Our target is precorrin-2 dehydrogenase, or possibly one domain of it: MLPVHLDLTNKHVLIAGGGRVAARRTSALCMEPCSITIVSPDICDEMANLIETYQLTWKKKKVDAEDVKDAFLIVAATDDASVNEWMTHSALPHQLVNCVSQSELGNVIVPKVVRAGKVTISISTSGASPARTKQLAAAIETLLEQEDVDALDELYIERKKRQRKSR

We start from this 69-residue helical minibinder: VEDDEEELVAAFEQAKGDADALQRLMRRLVRRLRRAGNSRRYRRFLRRLIRRVYRLWRRVAREEREEAQ

Predicted structure:
């Protein structure tokens, strides 16, 4: 699986579901400049707080084909695995699908992410060890706390810029 | 609390027009909301400010991307 970092600027994201997993995905996506729509008959307290804080669009209904059609990224996180599977199969080839109940059904996984200043690190063990992924993330966070990450990023960018000019 | 609120509003005014600064402020505000304790007035202030920062940040981030294209 090829690791990439997506630019979600001005992209539509569908969150199908209102439980705790849907809320965790929504919380992370609120840090990206995308448009978020939640579609679920019911929502947990955490999701209600996110909708209120960020003034997100909530459609209080079951997800249907019209909801899926226009999304760039689909998070299939309902409590009904057959609905999640249906969304994965209904997606067009250009649509990205994270199927929370069965990650093998979608075409996108959500890795562990560590952020410090302009540095973004994604960590995946391809599902082999969630515990090892957490350990690596904690070790990387400790390392980044000990470094002047912003100054390092500025120096790195300047060095690359000068190297390209001299070629 | 009132001094903190004034500081955060001033940080917002300084961050306007800079998507990176607005995003950093938003992360700072979310962190403070998680730690805000029982003050309902302070929590309401933080949520309202997050909403304002978020709206502006989305617009500025879009404009910066369009200018880069």
């Amino acid at each position: 699986m090829l690791p990439v970092h997506l630019d979600l600027t001005n992209k539509h994201v569908l969150i199908a579901g209102g439980g705790r997993v849907a809320a965790r995905r929504t919380s992370a996506l609120c840090m990206e400049p995308c448009s978020i729509t939640i579609v679920s008959p019911d929502i947990c307290d955490e999701m209600a707080n996110l909708i209120e804080t960020y003034q997100l669009t909530w459609k209080k209904k079951k997800v249907d084909a019209e909801d899926v059609k226009d999304a760039f990224l689909i998070v299939a996180a309902t409590d009904d695995a057959s609905v999640n599977e249906w969304m994965t199969h209904s997606a067009l080839p250009h649509q990205l699908v994270n199927c929370v109940s069965q990650s093998e059904l979608g075409n996108v996984i959500v890795p562990k992410v560590v952020r410090a200043g302009k540095v973004t690190i994604s960590i995946s063990t391809s599902g082999a060890s969630p515990a090892r992924t957490k350990q690596l993330a904690a070790a990387i966070e400790t390392l980044l706390e000990q470094e002047d990450v912003d100054a390092l990023d500025e120096l790195y960018i300047e060095r690359k810029k000068r190297q390209r000019k001299s070629r | 609390v009132e001094d903190d609120e004034e500081e955060l509003v001033a940080a917002f005014e300084q961050a306007k027009g800079d998507a990176d600064a607005l995003q950093r402020l938003m992360r700072r505000l979310v962190r403070r909301l998680r730690r805000a304790g029982n003050s309902r007035r302070y929590r309401r202030f933080l949520r309202r400010l997050i909403r304002r920062v978020y709206r502006l940040w989305r617009r500025v981030a879009r404009e910066e991307r369009e200018e880069a294209q």

The site centers on the target's Cys30 to Ser35, where a helix runs through a loop into a strand. A neighboring helix presents Glu52, Thr53 and Tyr54, and another loop offers Asp7, Thr9 and Asn10. The binder meets this surface with its second and third helices. All the structures and outcomes here are computed, and none is measured in the lab. Each variant is compared with the best design so far, which we call the reference.

We begin with Arg51Glu, in the binder's third helix. The arginine hydrogen-bonds to the backbone of target Glu52 and rests against target Gln55. As long as this edit is included, the binder is predicted to underperform the reference. The variant has no reliable placement on the target. Glutamate's side chain cannot donate that hydrogen bond, and it probably lacks the reach as well.

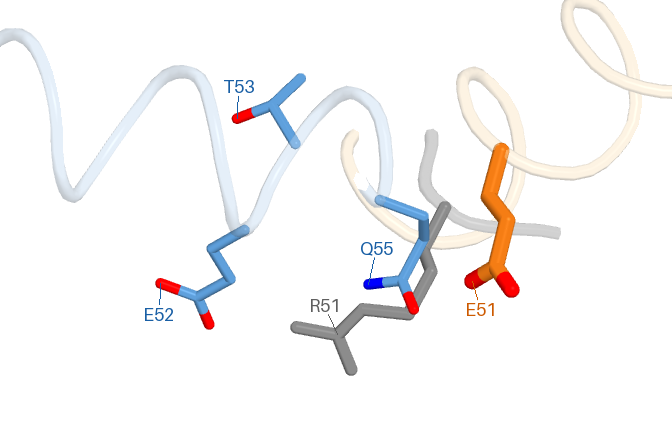
Arg51Glu beside target Glu52, Thr53 and Gln55, with the old side chain in gray, the new one in orange and target residues in blue. The close-ups each come from a single predicted structure, whose polar contacts are dashed; only those that persist from model to model count as bonds in the text.

Next door is Ile50Pro, replacing a side chain that lies against target Thr53 and Tyr54. Basically, the edit pushes predicted binding downward, and no convincing complex emerges. Proline lacks the backbone NH that a helix needs, so it may distort the third helix while also giving up isoleucine's packing.

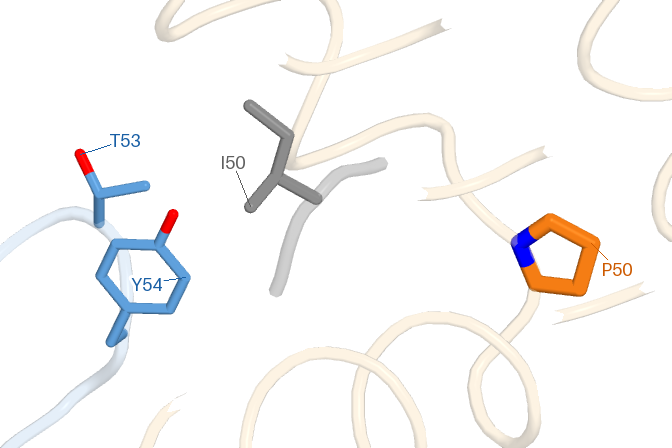
Ile50Pro near target Thr53 and Tyr54, with the variant overlaid on the earlier design's pose.

In the binder's second helix we have Met26Leu, where the methionine touches target Met31. If the binder takes on this edit, its predicted engagement is enhanced, so this becomes the reference. Leucine touches the same Met31, and the contacts alone don't explain the gain. Plausibly, a less flexible, helix-friendly side chain fits this hydrophobic spot at lower cost.

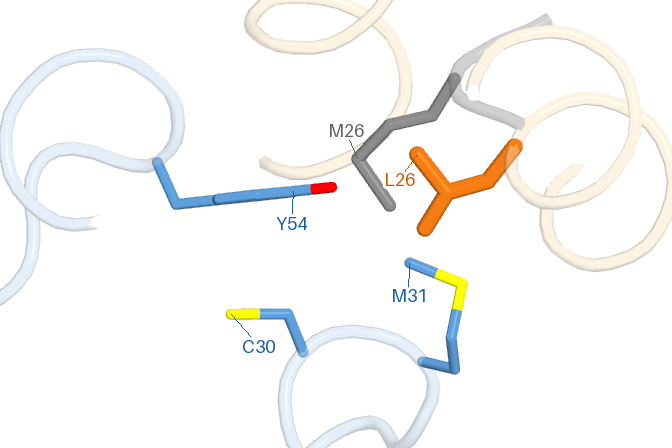
Met26Leu with target Cys30, Met31 and Tyr54.

A turn away, Gln23Arg replaces a hydrogen-bond partner of the target's Met31 backbone. This variant is expected to bind on par with the reference, which stays as it is. Arginine keeps the bond and adds a salt bridge to target Glu32, but it also approaches the positive target Arg115. Attraction and repulsion may roughly cancel.

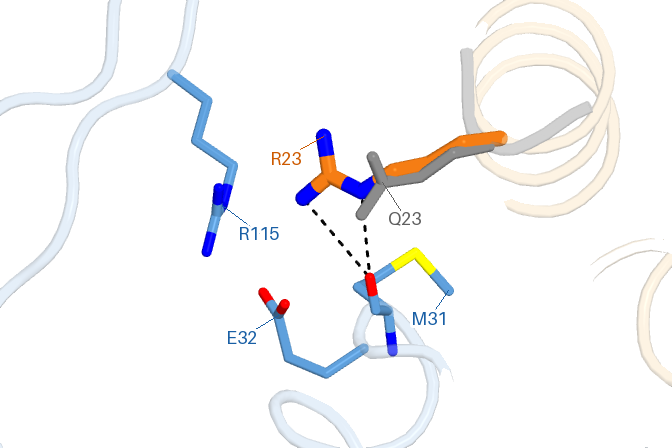
Gln23Arg with target Met31, Glu32 and Arg115.

Now take Gln23Phe, at that same contact with the target's Met31 backbone. With phenylalanine included, the binder is predicted to fall far below the reference, and its position becomes uncertain. Glutamine and arginine can both donate a hydrogen bond here. An aromatic ring cannot, which is the likely trouble.

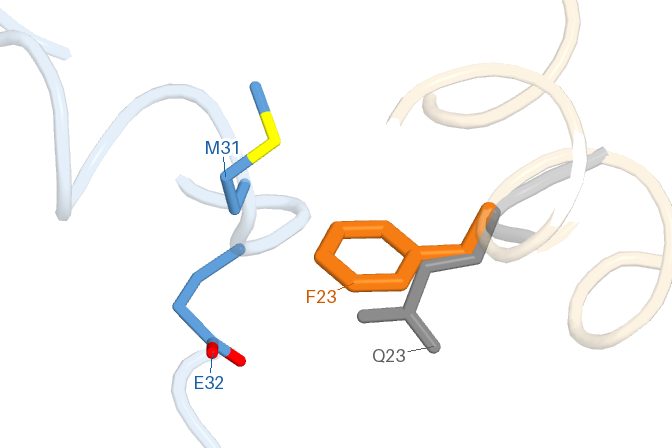
Gln23Phe near target Met31 and Glu32, with the variant superimposed on the earlier design's pose.

Arg27Lys changes a binder residue that leans on target Met31 and Arg115, despite sharing the latter's charge. Basically, computed binding goes nowhere, and we keep the reference. Lysine only grazes Met31, and binder Arg51 loses its bond to the target's Glu52 backbone. Moving a positive charge away from Arg115 may offset those losses.

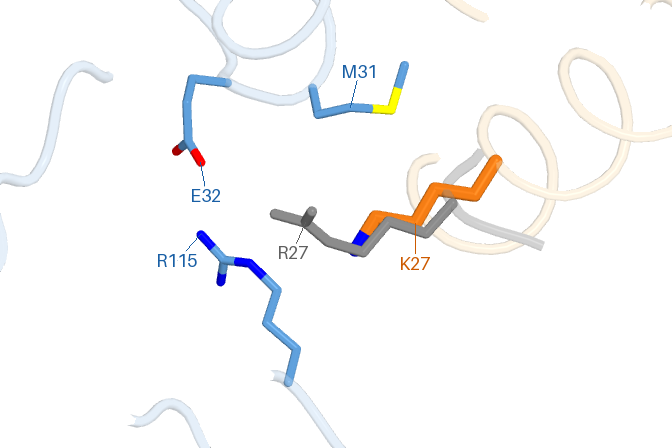
Arg27Lys with target Met31, Glu32 and Arg115.

The next variant combines Val30Pro, Tyr54Phe and Glu64Val. In the reference, binder Val30 touches target Met31, binder Tyr54 sits against the target's Cys30 and Tyr54, and binder Glu64 forms a salt bridge with target Arg164. If the binder takes on all three, its predicted engagement is severely impaired, with no dependable docking. We have put a proline in a helix, removed a hydroxyl and erased a charge, and we cannot apportion the blame.

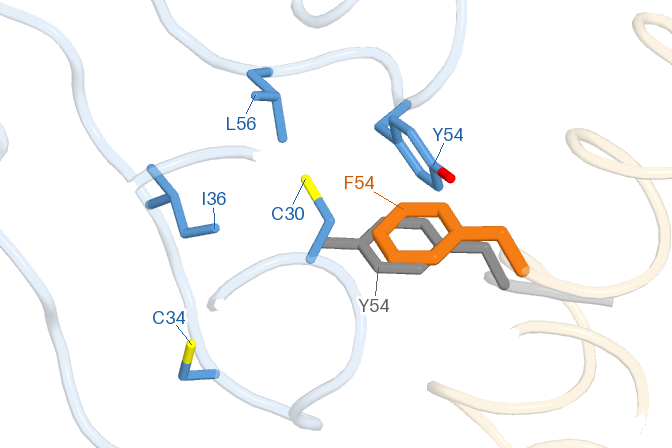
Tyr54Phe, one of the combined edits, with target Cys30, Cys34, Ile36, Tyr54 and Leu56.

Near the end of the third helix comes Arg65His. The arginine makes a salt bridge with target Asp7 and lies along target Thr9. This variant is expected to bind more weakly than the reference, and the model cannot place it with confidence. Histidine is shorter and mostly uncharged, so it probably cannot sustain the salt bridge.

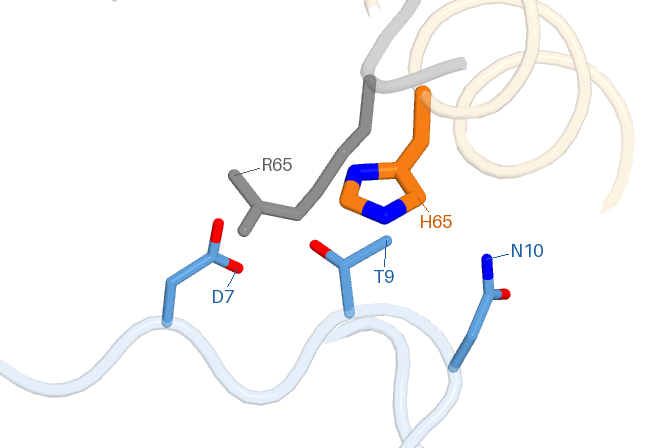
Arg65His with target Asp7, Thr9 and Asn10.

Arg62Glu reverses the charge of a binder residue resting on target Asn10. As long as it is included, the binder is predicted to trail the reference. Glutamate hardly reaches Asn10, and the losses spread: binder Tyr54 leaves target Cys30, binder Arg58 loses its hydrogen bond to target Ser35, and binder Ala61 leaves target Pro33. This suggests that the long arginine helps seat the whole helix.

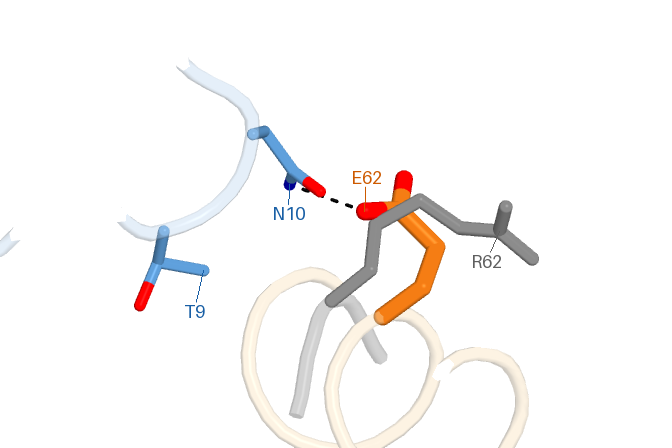
Arg62Glu with target Thr9 and Asn10.

With Glu64Trp, we return to the binder's salt bridge to target Arg164. Basically, this edit pushes predicted binding sharply downward, leaving no trustworthy complex. Tryptophan removes the negative charge and adds considerable bulk, and either could be responsible. The earlier combination also lost this charge, though its other edits cloud the comparison.

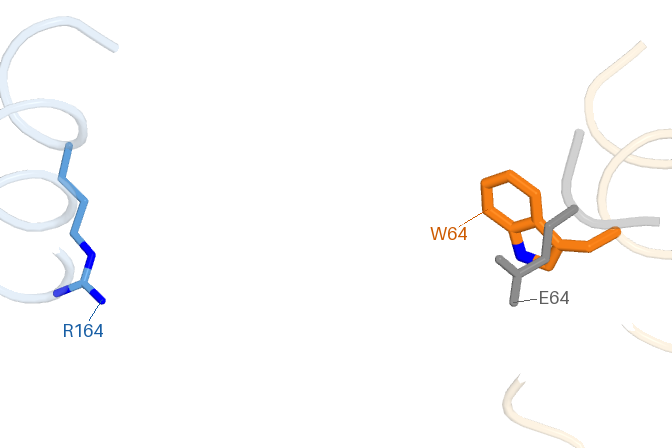
Glu64Trp with target Arg164.

Arg51Lys revisits the binder arginine that contacts the target's Glu52 backbone and Gln55. If the binder takes on lysine here, its engagement is predicted to be impaired. Again there is no well-defined pose. Since both glutamate and lysine fall short, positive charge alone seems insufficient, and arginine's reach and flat guanidinium group are probably what count.

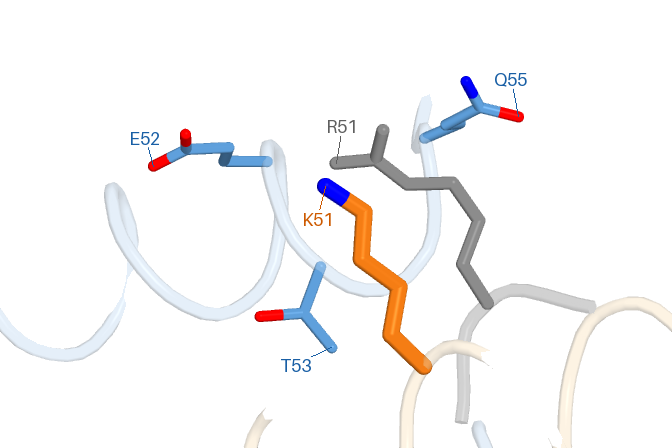
Arg51Lys with target Glu52, Thr53 and Gln55.

Arg27Asn replaces the binder arginine lying against target Met31 and Arg115. This variant is expected to show weaker binding than the reference, and its placement is unresolved. Lysine is tolerated here, so the position may need a long, positive side chain. Asparagine is short, neutral and less comfortable in a helix.

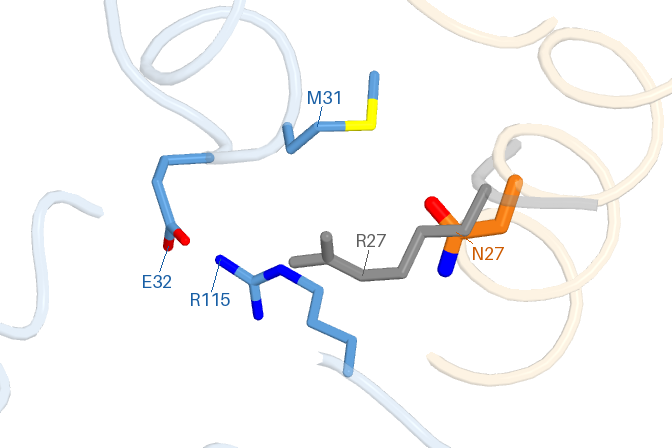
Arg27Asn with target Met31, Glu32 and Arg115.

Now we combine Gln23Arg, Arg27Lys and Tyr54Arg. The binder's glutamine bonds to the target's Met31 backbone, its arginine touches target Met31 and Arg115, and its tyrosine lies on the target's Cys30 and Tyr54. With these edits included, the binder is predicted to outbind the reference, and all three carry forward.

Binder Arg23 keeps the backbone bond and, like Lys27, nestles against target Met31. Binder Arg54 hydrogen-bonds to the target backbone at Leu29, Cys30, Glu32 and Cys34. Elsewhere, binder Arg47 gains a salt bridge to target Glu52 and binder Val30 meets target Tyr54, while binder Arg58 loses its bond to target Ser35. A helix end exposes backbone carbonyls, which suit arginine well. That makes Tyr54Arg an appealing explanation, especially as its companions are each neutral alone, but no variant isolates it.

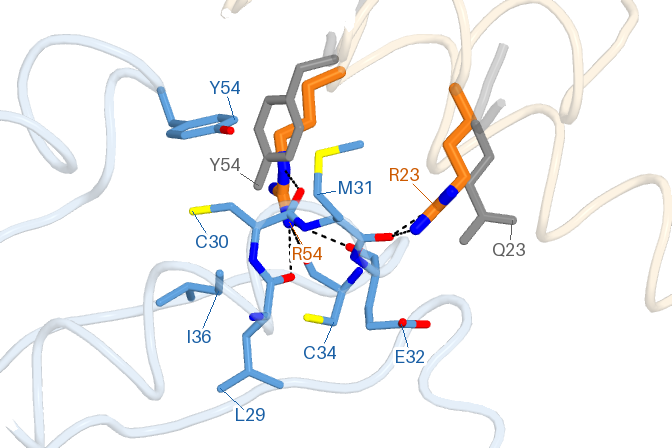
Tyr54Arg and Gln23Arg with target Leu29, Cys30, Met31, Glu32, Cys34, Ile36 and Tyr54.

Trp57Phe changes the binder ring that covers target Met31, Glu32 and Pro33. Basically, it pushes predicted binding upward, and we have a new reference. Phenylalanine covers the same residues. Meanwhile, binder Arg51 gains a bond to the target's Thr53 backbone, and binder Arg54 gives up its bond to target Leu29. The smaller ring may let the helix settle more comfortably.

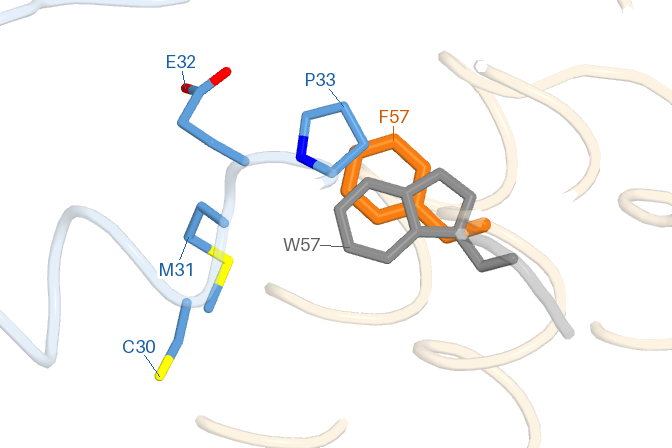
Trp57Phe with target Cys30, Met31, Glu32 and Pro33.

Beside it is Arg58Met. By now this binder arginine lies across target Pro33, Cys34 and Ser35 and bonds to the Cys34 backbone. If the binder takes on methionine, its computed engagement is enhanced, and the edit joins the reference. Methionine keeps the packing on Pro33 and Cys34 without the hydrogen bond, while binder Val30 and Leu33 lose touch with target Tyr54 and Thr53, respectively. Those losses don't explain a gain, but an uncharged chain may simply suit this nonpolar patch better.

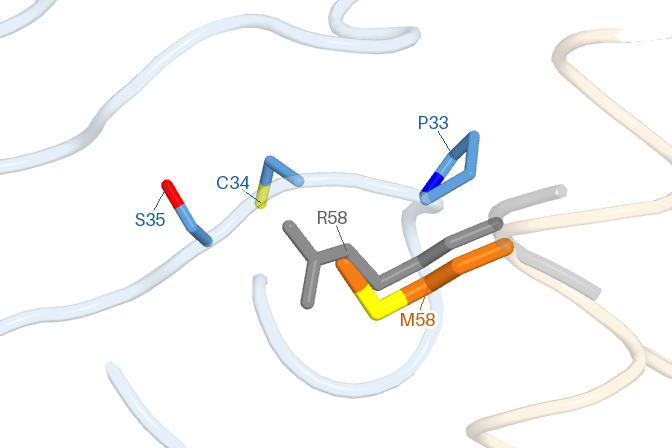
Arg58Met with target Pro33, Cys34 and Ser35.

Val53Thr, also in the binder's third helix, changes a residue with no persistent target contact. The variant is expected to bind on par with the reference, so it is not carried forward. Threonine makes no lasting contact either, and its similar shape probably disturbs little.

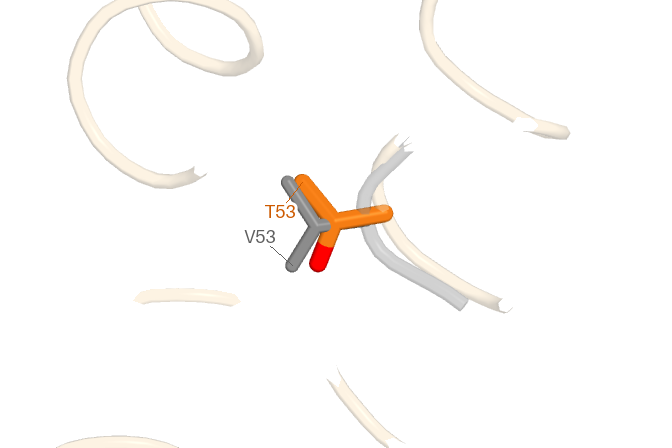
Val53Thr, with no target residue near enough to draw.

Gln14Ala sits in the binder's first helix, where the glutamine has no regular partner on the target. With this edit included, the binder is predicted to track the reference closely, and the reference stands. Alanine also stays clear of the target, so the interface presumably feels little change.

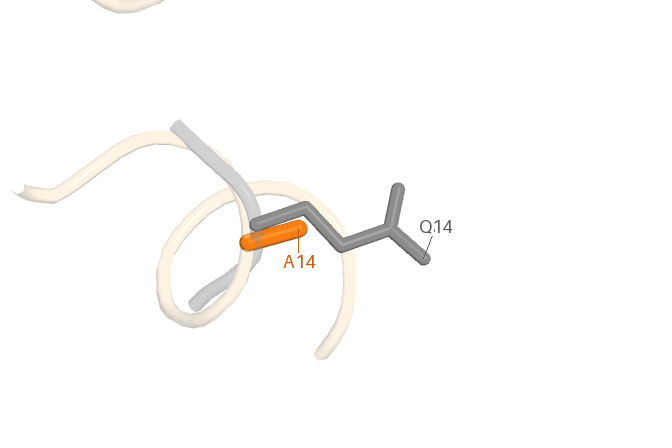
Gln14Ala, with no target residue within drawing range.

The best design overall carries Gln23Arg, Met26Leu, Arg27Lys, Tyr54Arg, Trp57Phe and Arg58Met. It is predicted to bind far better than the starting design, with a confidently modelled interface, and it reads: VEDDEEELVAAFEQAKGDADALRRLLKRLVRRLRRAGNSRRYRRFLRRLIRRVRRLFMRVAREEREEAQ

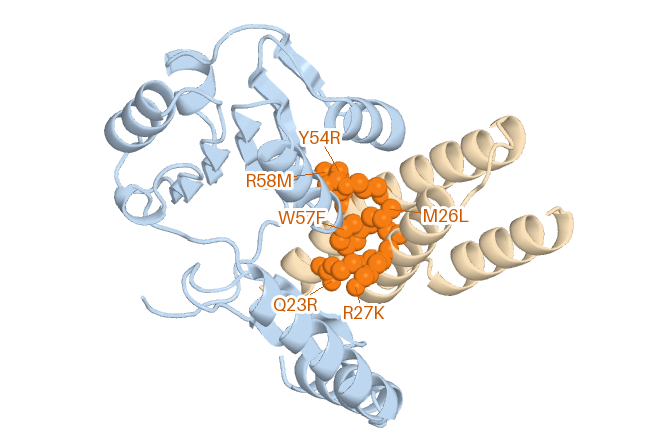
The final complex, with the target in pale blue, the binder in pale orange and side chains that differ from the start as orange spheres.

So what does this target want? The predictions favor compact hydrophobic packing around its Met31 and Pro33, supplied by binder Leu26, Val30, Phe57, Met58 and Ala61, with binder Ile50 against the target's Thr53 and Tyr54. They also favor hydrogen-bond donors aimed at the target's backbone: glutamine or arginine at binder position 23, arginine specifically at 51, and, in the best combination, arginine at 54.

Around the edges, the predictions favor binder Arg62 on target Asn10, binder Arg65 paired with target Asp7, and arginine or lysine at binder position 27. Binder Glu64 is worth keeping too, although its salt bridge is not among the final contacts. Binder positions 14 and 53 tolerate the mild changes tried. The predictions argue against proline in the contacting helices, bulky rings at binder positions 23 and 64, and shorter or negative replacements for the arginines at 51, 62 and 65.